Biochemist: One arginine on a target helix is contacted by both chains of the starting antibody Fv. The target is a DUF488 family protein from Exercitatus varius.

Target sequence: MFKVQRIYDFNPTEQDCAVFVDRLYPRGVTKEKFARCRWLKEVCPSSELRKFYHENPQTNYPEFVRLYRLELGNDPQQQGLAMLKQLEKSRSQVTLLTAVKDVEHSHIPVLLQTLADFTE

Starting design: VH: EVKLDETGGGLVQPGRPMKLSCVASGFNFKSYLMNWVRQSPEKGLEWVAQIDKQVYNNETYYSDSVKGRFTISRDDSKSSVYLQMNNLRAEDMGIYYCTSARSNKIYWGQGTLVTVSA VL: DVVMTQTPLSLPVSLGDQASISCRSSQSMNLELLKYFLHWYLQKPGQSPKLLIYKASNRASGVPDRFSGSGSGTDFTLKISRVEAEDLGVYFCSQELHLPLTFGGGTKLEIK

Backbone model:
Amino acid sequence: MFKVQRIYDFNPTEQDCAVFVDRLYPRGVTKEKFARCRWLKEVCPSSELRKFYHENPQTNYPEFVRLYRLELGNDPQQQGLAMLKQLEKSRSQVTLLTAVKDVEHSHIPVLLQTLADFTE
Amino acid sequence: EVKLDETGGGLVQPGRPMKLSCVASGFNFKSYLMNWVRQSPEKGLEWVAQIDKQVYNNETYYSDSVKGRFTISRDDSKSSVYLQMNNLRAEDMGIYYCTSARSNKIYWGQGTLVTVSA
Amino acid sequence: DVVMTQTPLSLPVSLGDQASISCRSSQSMNLELLKYFLHWYLQKPGQSPKLLIYKASNRASGVPDRFSGSGSGTDFTLKISRVEAEDLGVYFCSQELHLPLTFGGGTKLEIK
Repeated sequence: MFKVQRIYDFNPTEQDCAVFVDRLYPRGVTKEKFARCRWLKEVCPSSELRKFYHENPQTNYPEFVRLYRLELGNDPQQQGLAMLKQLEKSRSQVTLLTAVKDVEHSHIPVLLQTLADFTE
Repeated sequence: EVKLDETGGGLVQPGRPMKLSCVASGFNFKSYLMNWVRQSPEKGLEWVAQIDKQVYNNETYYSDSVKGRFTISRDDSKSSVYLQMNNLRAEDMGIYYCTSARSNKIYWGQGTLVTVSA
Repeated sequence: DVVMTQTPLSLPVSLGDQASISCRSSQSMNLELLKYFLHWYLQKPGQSPKLLIYKASNRASGVPDRFSGSGSGTDFTLKISRVEAEDLGVYFCSQELHLPLTFGGGTKLEIK
């Protein structure tokens, strides 16, 4: 099962399987702390899609969601999704880490929807 | 072997309805986004409607030329996509293809002819 | 809407010639993954369009290596190194990322 947590609340000694799923390095996180999780850029929105969203978040979020769903269908992203599903099979919980404050208006809900019905 | 089979085309009078069906086999239908695309000599290939996967709430999209008149739907238990076409116009005439897409896996059916004639 | 402009509209050739078909978008396709939704199709008389090149440059299954696709930004090209009789028909490009999905007007490859 997947759990979502902000990387700033992440305690490396309490969690055995954590994956950071933002494209950019989290501001203010030390290299020592960040080394305690995997960084899986393949499942993140592209840099250009992030730029598109941030130009007008309220207006652009529906199209951002649609475009991100299309990005997740490509081969590199599918390989990343398969890795996350394999981790979920081998572990009872996988923690997805993000630096995003407003998780509900981010890429995270789309990623979770995609994982819920993912088949290889 | 992947197969998309469109049915339901034929002759229809302007203003009347028609329903197209497309049955898929040979792939995991529920994992694919589906489109209807039509072709006429005057306009070439023209996108009509799209329906996303059930995990994405079967979200639907329509070209402006058909919005409000056409309804796309899917039934994953029957591996089928449908196009309900209401108030047909002469400009809706053409060959209608269903298409499926997932990454580099893009499939087209053979098409079904829709003729709109008084 | 993204407008896809193909040139030429008609391309007369002799068998064995090289052929080149251009597809230009009205919007930049410089998004990192946007080119991965640019495809080429061949439609022979009486048939549905068949996928020829996907993601700008990848040959679909069963497509001979005399076909190649290239391009970036707004400009994309399909090349045939040695035209054979089976290559005759109408070639379409498409962009399948932005809604509405849009197609080029077609290029008819025909014998001189």

Structural biologist: That is Arg66. All structures and outcomes here are computed predictions, plausible but untested. Binder residues are marked HC (heavy chain) or LC (light chain), numbered sequentially along each; unmarked residues are the target's.

Biochemist: What happens with HC Y56W in CDR-H2, plus LC L97V and H98E in CDR-L3?

Structural biologist: That candidate ranks far lower, and the model cannot place it reliably. In the parent, HC Tyr56 lies against Arg69 and Gln113 and hydrogen-bonds to Thr114, while LC Leu97 contacts Leu67 and its backbone bonds to Arg66. Tryptophan lacks tyrosine's hydroxyl, but any swap could be responsible.

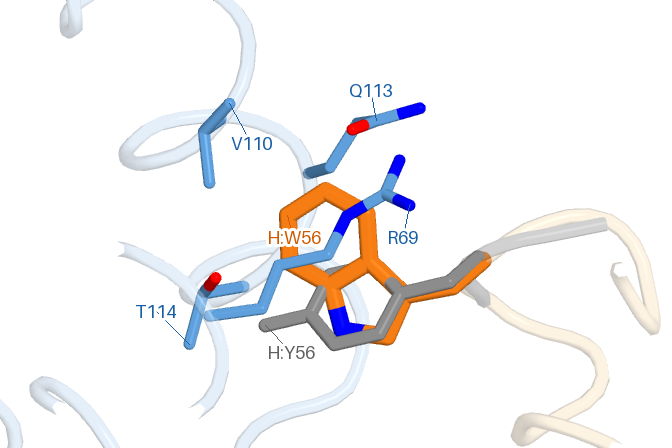
HC Y56W overlaid on the parent's pose near Arg69, Gln113 and Thr114, with the old side chain gray, the new orange and target residues blue. In every panel, a dashed line is a polar contact in that particular model; the text goes by what most predictions agree on, which may be fewer bonds.

Biochemist: And LC L31Y in CDR-L1, with LC L97F?

Structural biologist: It scores below the parent. LC Phe97 keeps leucine's contacts, but LC positions 31 and 32 lose their backbone hydrogen bonds to Glu48, suggesting that CDR-L1 shifts.

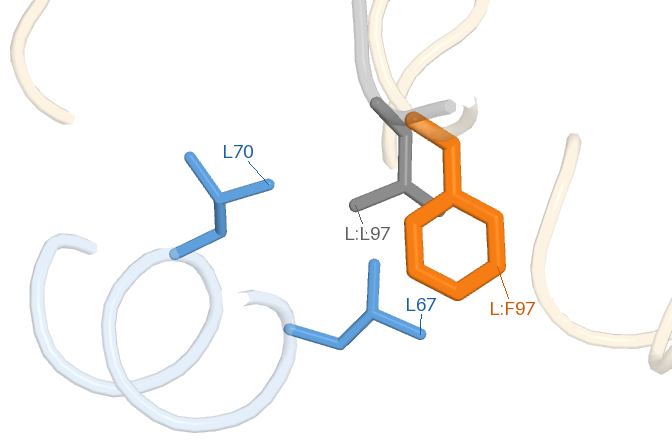
LC L97F beside Leu67 and Leu70.

Biochemist: What about LC L31R and L33Y, both in CDR-L1?

Structural biologist: They rank lower. Arginine might complement Glu48, yet it only grazes it, and the same backbone bonds disappear. LC Tyr33 rests against Glu71 as leucine does. A new salt bridge from HC Glu59 to Arg69 apparently cannot compensate.

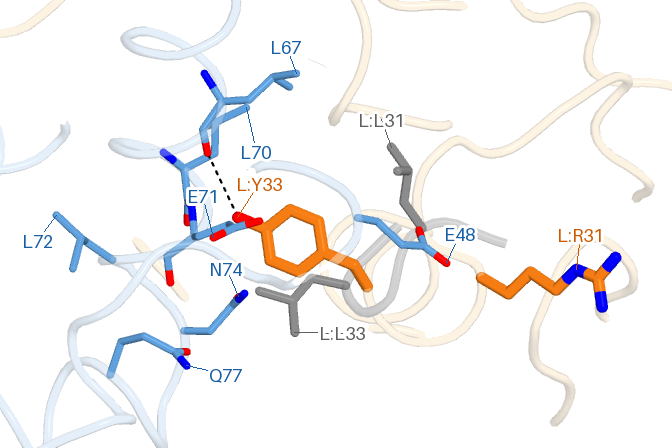
LC L33Y and L31R near Glu48 and Glu71.

Biochemist: How do HC V55L in CDR-H2 and LC L99D in CDR-L3 fare?

Structural biologist: They score far below the parent, with no dependable placement. HC Val55 normally sits against Gln113 and Asp117, and LC Leu99 against Arg66. Aspartate offers that arginine a countercharge but less nonpolar surface, perhaps a poor trade.

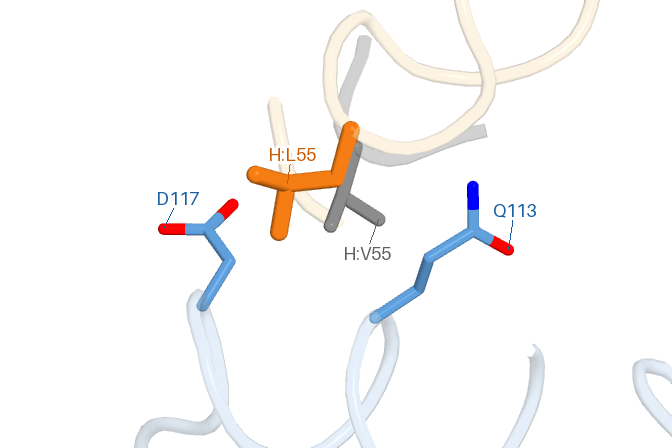
HC V55L overlaid on the parent's pose near Gln113 and Asp117.

Biochemist: Take HC L33K in CDR-H1, with LC L33V and L97Q.

Structural biologist: This ranks far lower, and its binding mode is uncertain. The parent's leucines lie by Leu70, Glu71 and Leu67, respectively. Putting charged or polar groups beside the target's leucines may be costly.

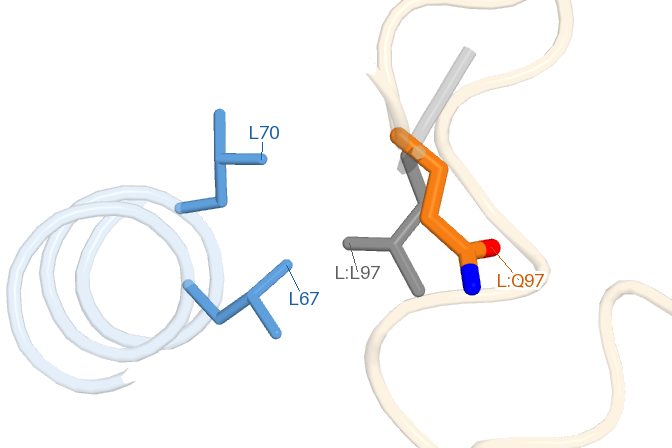
LC L97Q beside Leu67 and Leu70.

Biochemist: What of HC D52W in CDR-H2 and LC K55Q in CDR-L2?

Structural biologist: The pair ranks higher and becomes the parent. Where aspartate merely brushes Arg69, HC Trp52 rests against both Arg69 and Leu70; its broad ring plausibly suits their nonpolar surfaces. LC Gln55 stays lightly on Asn74, losing lysine's slight contact with Asp75. HC Glu59 gains a salt bridge to Arg69, and LC Leu33 a backbone bond to Glu48. Neither swap is tested alone.

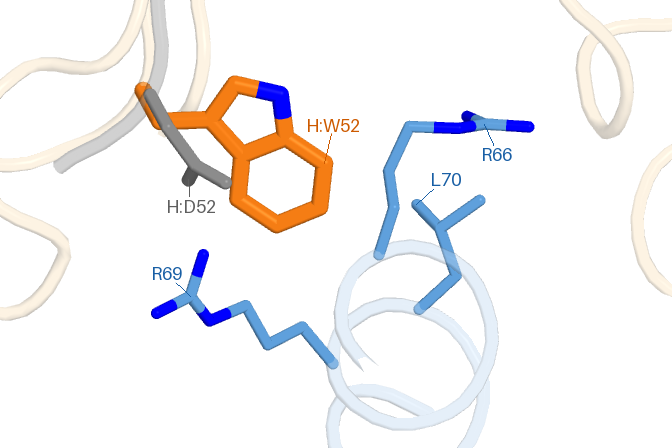
HC D52W with Arg66, Arg69 and Leu70.

Biochemist: Now HC Y56F, HC N104L in CDR-H3, and LC F37Y in CDR-L1?

Structural biologist: Together they score far below the new parent. HC Phe56 still meets Arg69 and Gln113 but, lacking the hydroxyl, loses the Thr114 bond. The other swaps preserve their contacts with Asp75 and Leu70. The missing bond may contribute, though CDR-L1 also rearranges.

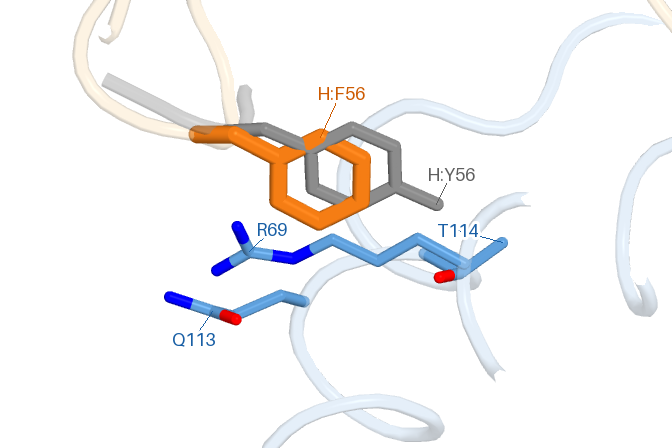
HC Y56F with Arg69, Gln113 and Thr114.

Biochemist: Suppose LC E32N in CDR-L1 comes with LC L99W.

Structural biologist: The candidate ranks lower. Asparagine removes a negative charge close to Glu48, but the backbone bond and close contact there go too. LC Trp99 stays on Arg66, while HC Ser103 trades its bond to Gly73 for one to Asn74. Relieving repulsion seems insufficient.

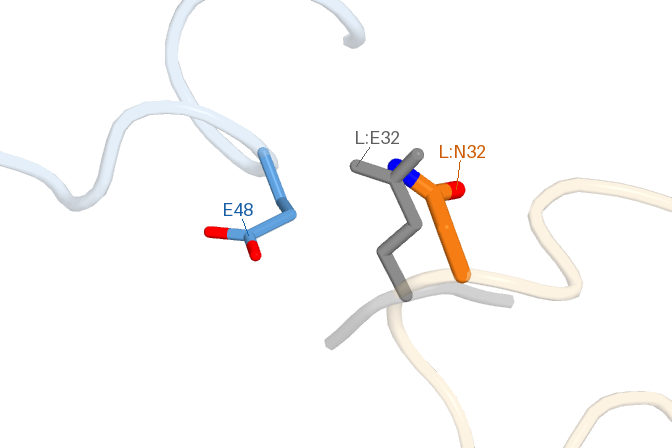
LC E32N near Glu48, with the parent overlaid on the new pose.

Biochemist: How about HC L33W, HC Y56F and LC L97F?

Structural biologist: They rank far lower, with no trustworthy arrangement. The hydroxyl facing Thr114 is again absent, and larger rings replace leucines near Leu70 and Leu67. Crowding is possible, but unproven.

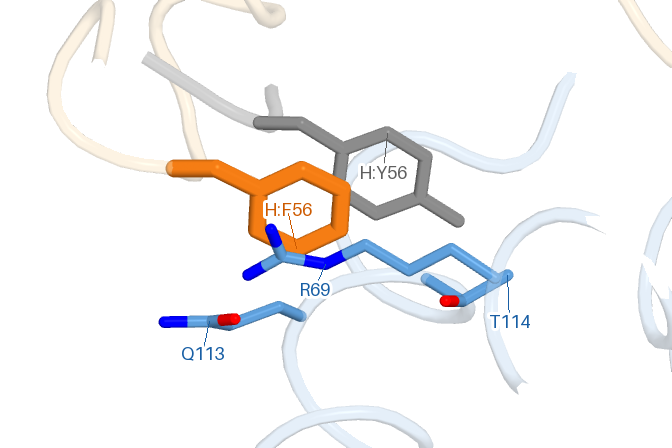
HC Y56F beside Arg69, Gln113 and Thr114.

Biochemist: And HC S103L in CDR-H3, with LC N30F and L33Y in CDR-L1?

Structural biologist: That scores below the parent, despite new contacts. LC Phe30 reaches Leu49, Phe52 and Leu67, LC Tyr33 hydrogen-bonds to Glu71, and HC Leu103 reaches Gln78. However, both LC positions lose backbone bonds to Glu48, and serine's bond to Gly73 vanishes. The added bulk may not repay those losses.

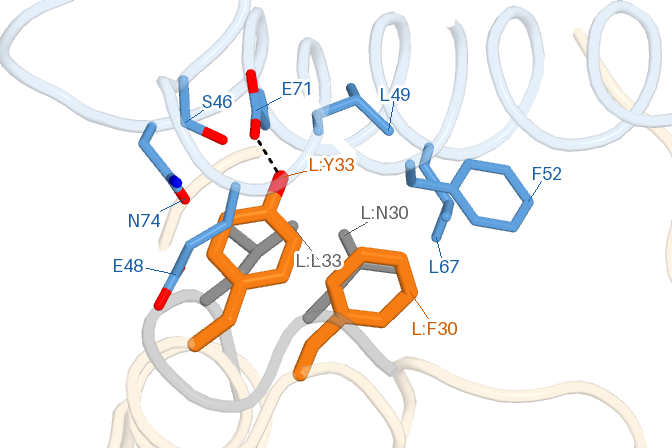
LC N30F and L33Y among Glu48, Leu49, Phe52, Leu67 and Glu71.

Biochemist: What comes of HC N57P in CDR-H2, with LC L31F and L97N?

Structural biologist: They rank far lower, and the model settles on no clear complex. Proline could distort the loop near Gln113, phenylalanine could disturb the backbone bond to Glu48, and asparagine offers Leu67 less nonpolar surface.

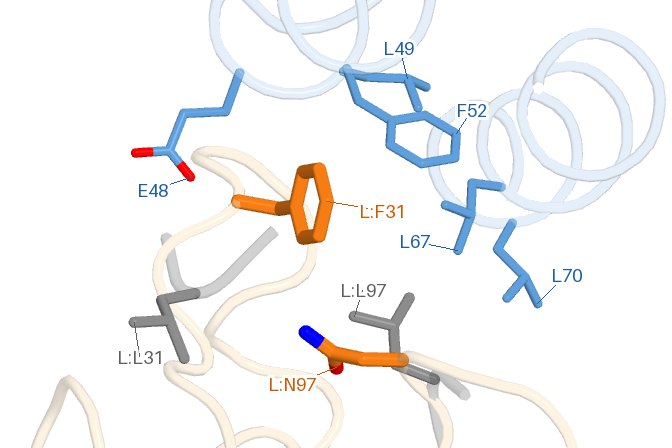
LC L97N and L31F near Glu48, Phe52 and Leu67.

Biochemist: Consider HC W52K and V55H, with LC Y36L in CDR-L1.

Structural biologist: These score far below the parent and cannot be positioned reliably. Lysine replaces the ring covering Arg69 and Leu70 with a charge that arginine should repel. Histidine may fit poorly in valine's place by Gln113 and Asp117. LC Tyr36 only skims Asn74 in the parent.

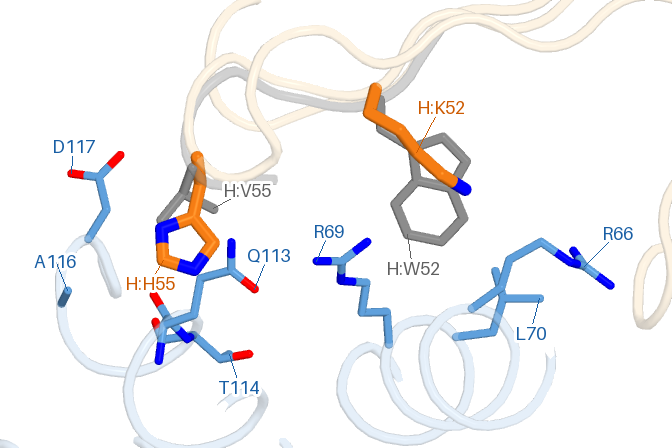
HC W52K and V55H overlaid on the parent's pose near Arg69, Leu70, Gln113 and Asp117.

Biochemist: What if CDR-H3 takes HC R102K, N104V and I106D?

Structural biologist: It ranks far lower. Faint contacts move from Glu120 to Gln78 at HC position 102, and from Asp75 to Asn74 at 104; HC 106 has no lasting contact either way. CDR-L1 loses some contact with Glu48 and Phe52, but these changes hardly explain so large a drop.

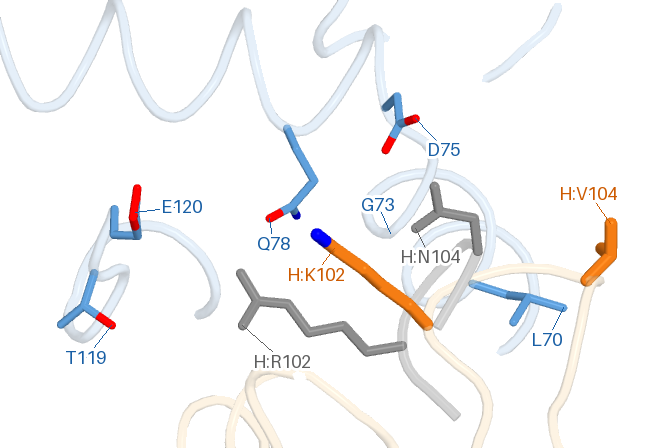
HC R102K and N104V near Asp75, Gln78 and Glu120.

Biochemist: And HC Y56I with LC L31M?

Structural biologist: Far below the parent is where they score, without a credible placement. Isoleucine has neither the ring that meets Arg69 nor the hydroxyl for Thr114. Methionine's effect on the backbone bond to Glu48 is unknown.

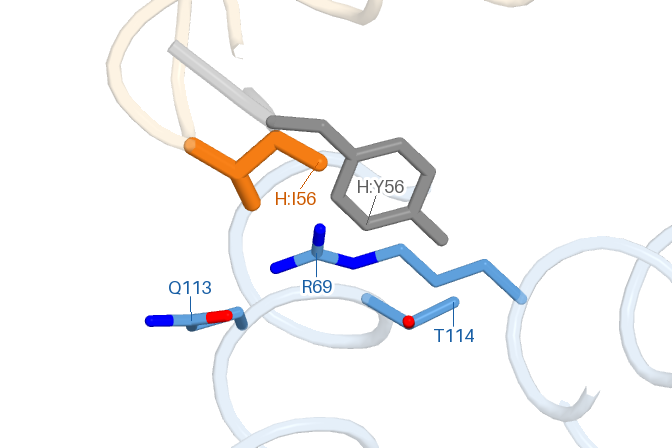
HC Y56I beside Arg69, Gln113 and Thr114.

Biochemist: What about HC S103G, with LC N30H and H98R?

Structural biologist: This candidate ranks higher and takes over as parent. LC His30 leaves asparagine's partner, Glu48, to lie against Phe52 and hydrogen-bond to Glu55, a fitting role for a polar ring. HC Gly103 gives up the Gly73 bond, but HC Arg102 now contacts Gly73 and Gln78, and HC Lys105 forms a salt bridge with Asp75. Perhaps glycine lets the loop settle differently. LC Arg98 only brushes Glu63 and Arg66. LC Leu31 loses its backbone bond to Glu48, so that bond appears dispensable here. The swaps share the credit.

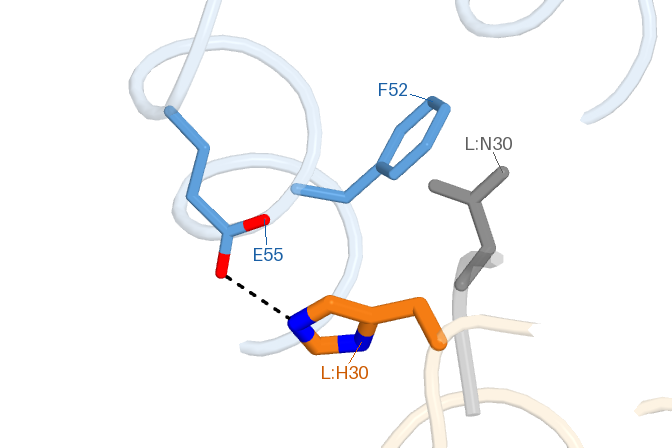
LC N30H with Phe52 and Glu55, the earlier parent overlaid on the new pose.

Biochemist: How does CDR-H2 take HC V55L, Y56S and N57T?

Structural biologist: The result ranks lower. HC Leu55 loses valine's backbone bond to Gln113 and its close fit there and at Asp117. HC Ser56 and Thr57 make no lasting contact. Serine has a hydroxyl but is probably too short to reach Thr114.

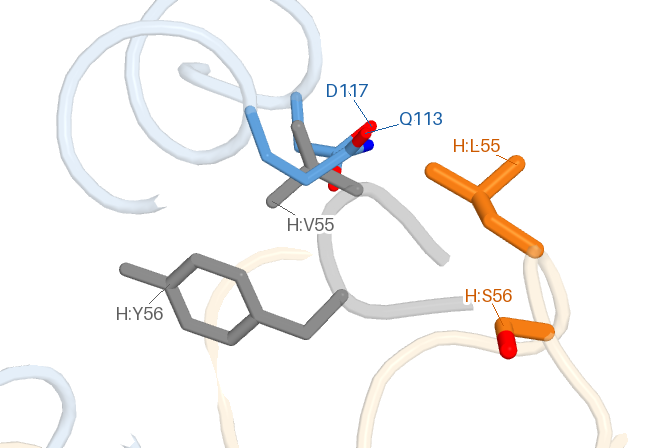
HC V55L and Y56S near Gln113 and Asp117, with the parent overlaid on the new pose.

Biochemist: Which design comes out best overall?

Structural biologist: The one carrying HC D52W and S103G with LC N30H, K55Q and H98R. It ranks far higher than the start, with a confidently predicted interface.

Final design: VH: EVKLDETGGGLVQPGRPMKLSCVASGFNFKSYLMNWVRQSPEKGLEWVAQIWKQVYNNETYYSDSVKGRFTISRDDSKSSVYLQMNNLRAEDMGIYYCTSARGNKIYWGQGTLVTVSA VL: DVVMTQTPLSLPVSLGDQASISCRSSQSMHLELLKYFLHWYLQKPGQSPKLLIYQASNRASGVPDRFSGSGSGTDFTLKISRVEAEDLGVYFCSQELRLPLTFGGGTKLEIK

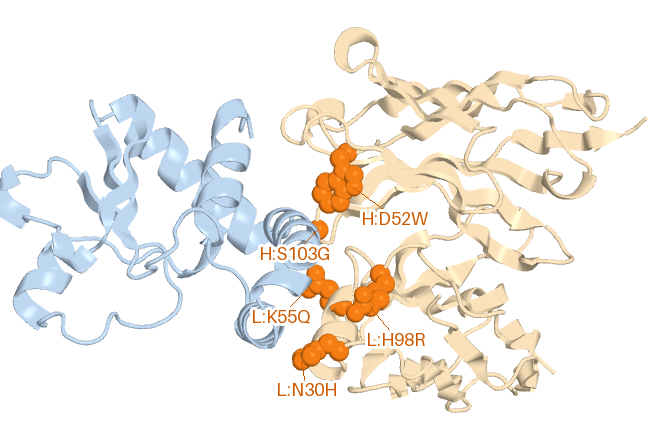
The whole final complex, with the target pale blue, the binder pale orange and side chains that differ from the start as orange spheres.

Biochemist: So what does this target want?

Structural biologist: The predictions favor aromatic and nonpolar cover along the Arg66 helix: HC Trp52 over Arg66, Arg69 and Leu70, LC Phe37 and Leu97 at Leu67, and LC Leu99 on Arg66, which also bonds to the CDR-L3 backbone. They favor compact HC Val55 by Gln113 and Asp117, and HC Tyr56 bonding to Thr114.

Around these, they favor complementary charges: HC Glu59 with Arg69, HC Lys105 with Asp75, and HC Arg102 with Glu120. Small HC Gly103 fits beside Gly73, LC Gln55 bonds to Asn74, LC Tyr36 bonds to Glu48, and LC His30 serves both Phe52 and Glu55.

Every candidate replacing HC Val55, HC Tyr56, LC Leu31, LC Leu33, LC Leu97 or LC Leu99 ranks lower, though always with other swaps present. The predictions therefore argue against disturbing those positions, putting positive charge beside Arg69, or adding bulk at the expense of hydrogen bonds.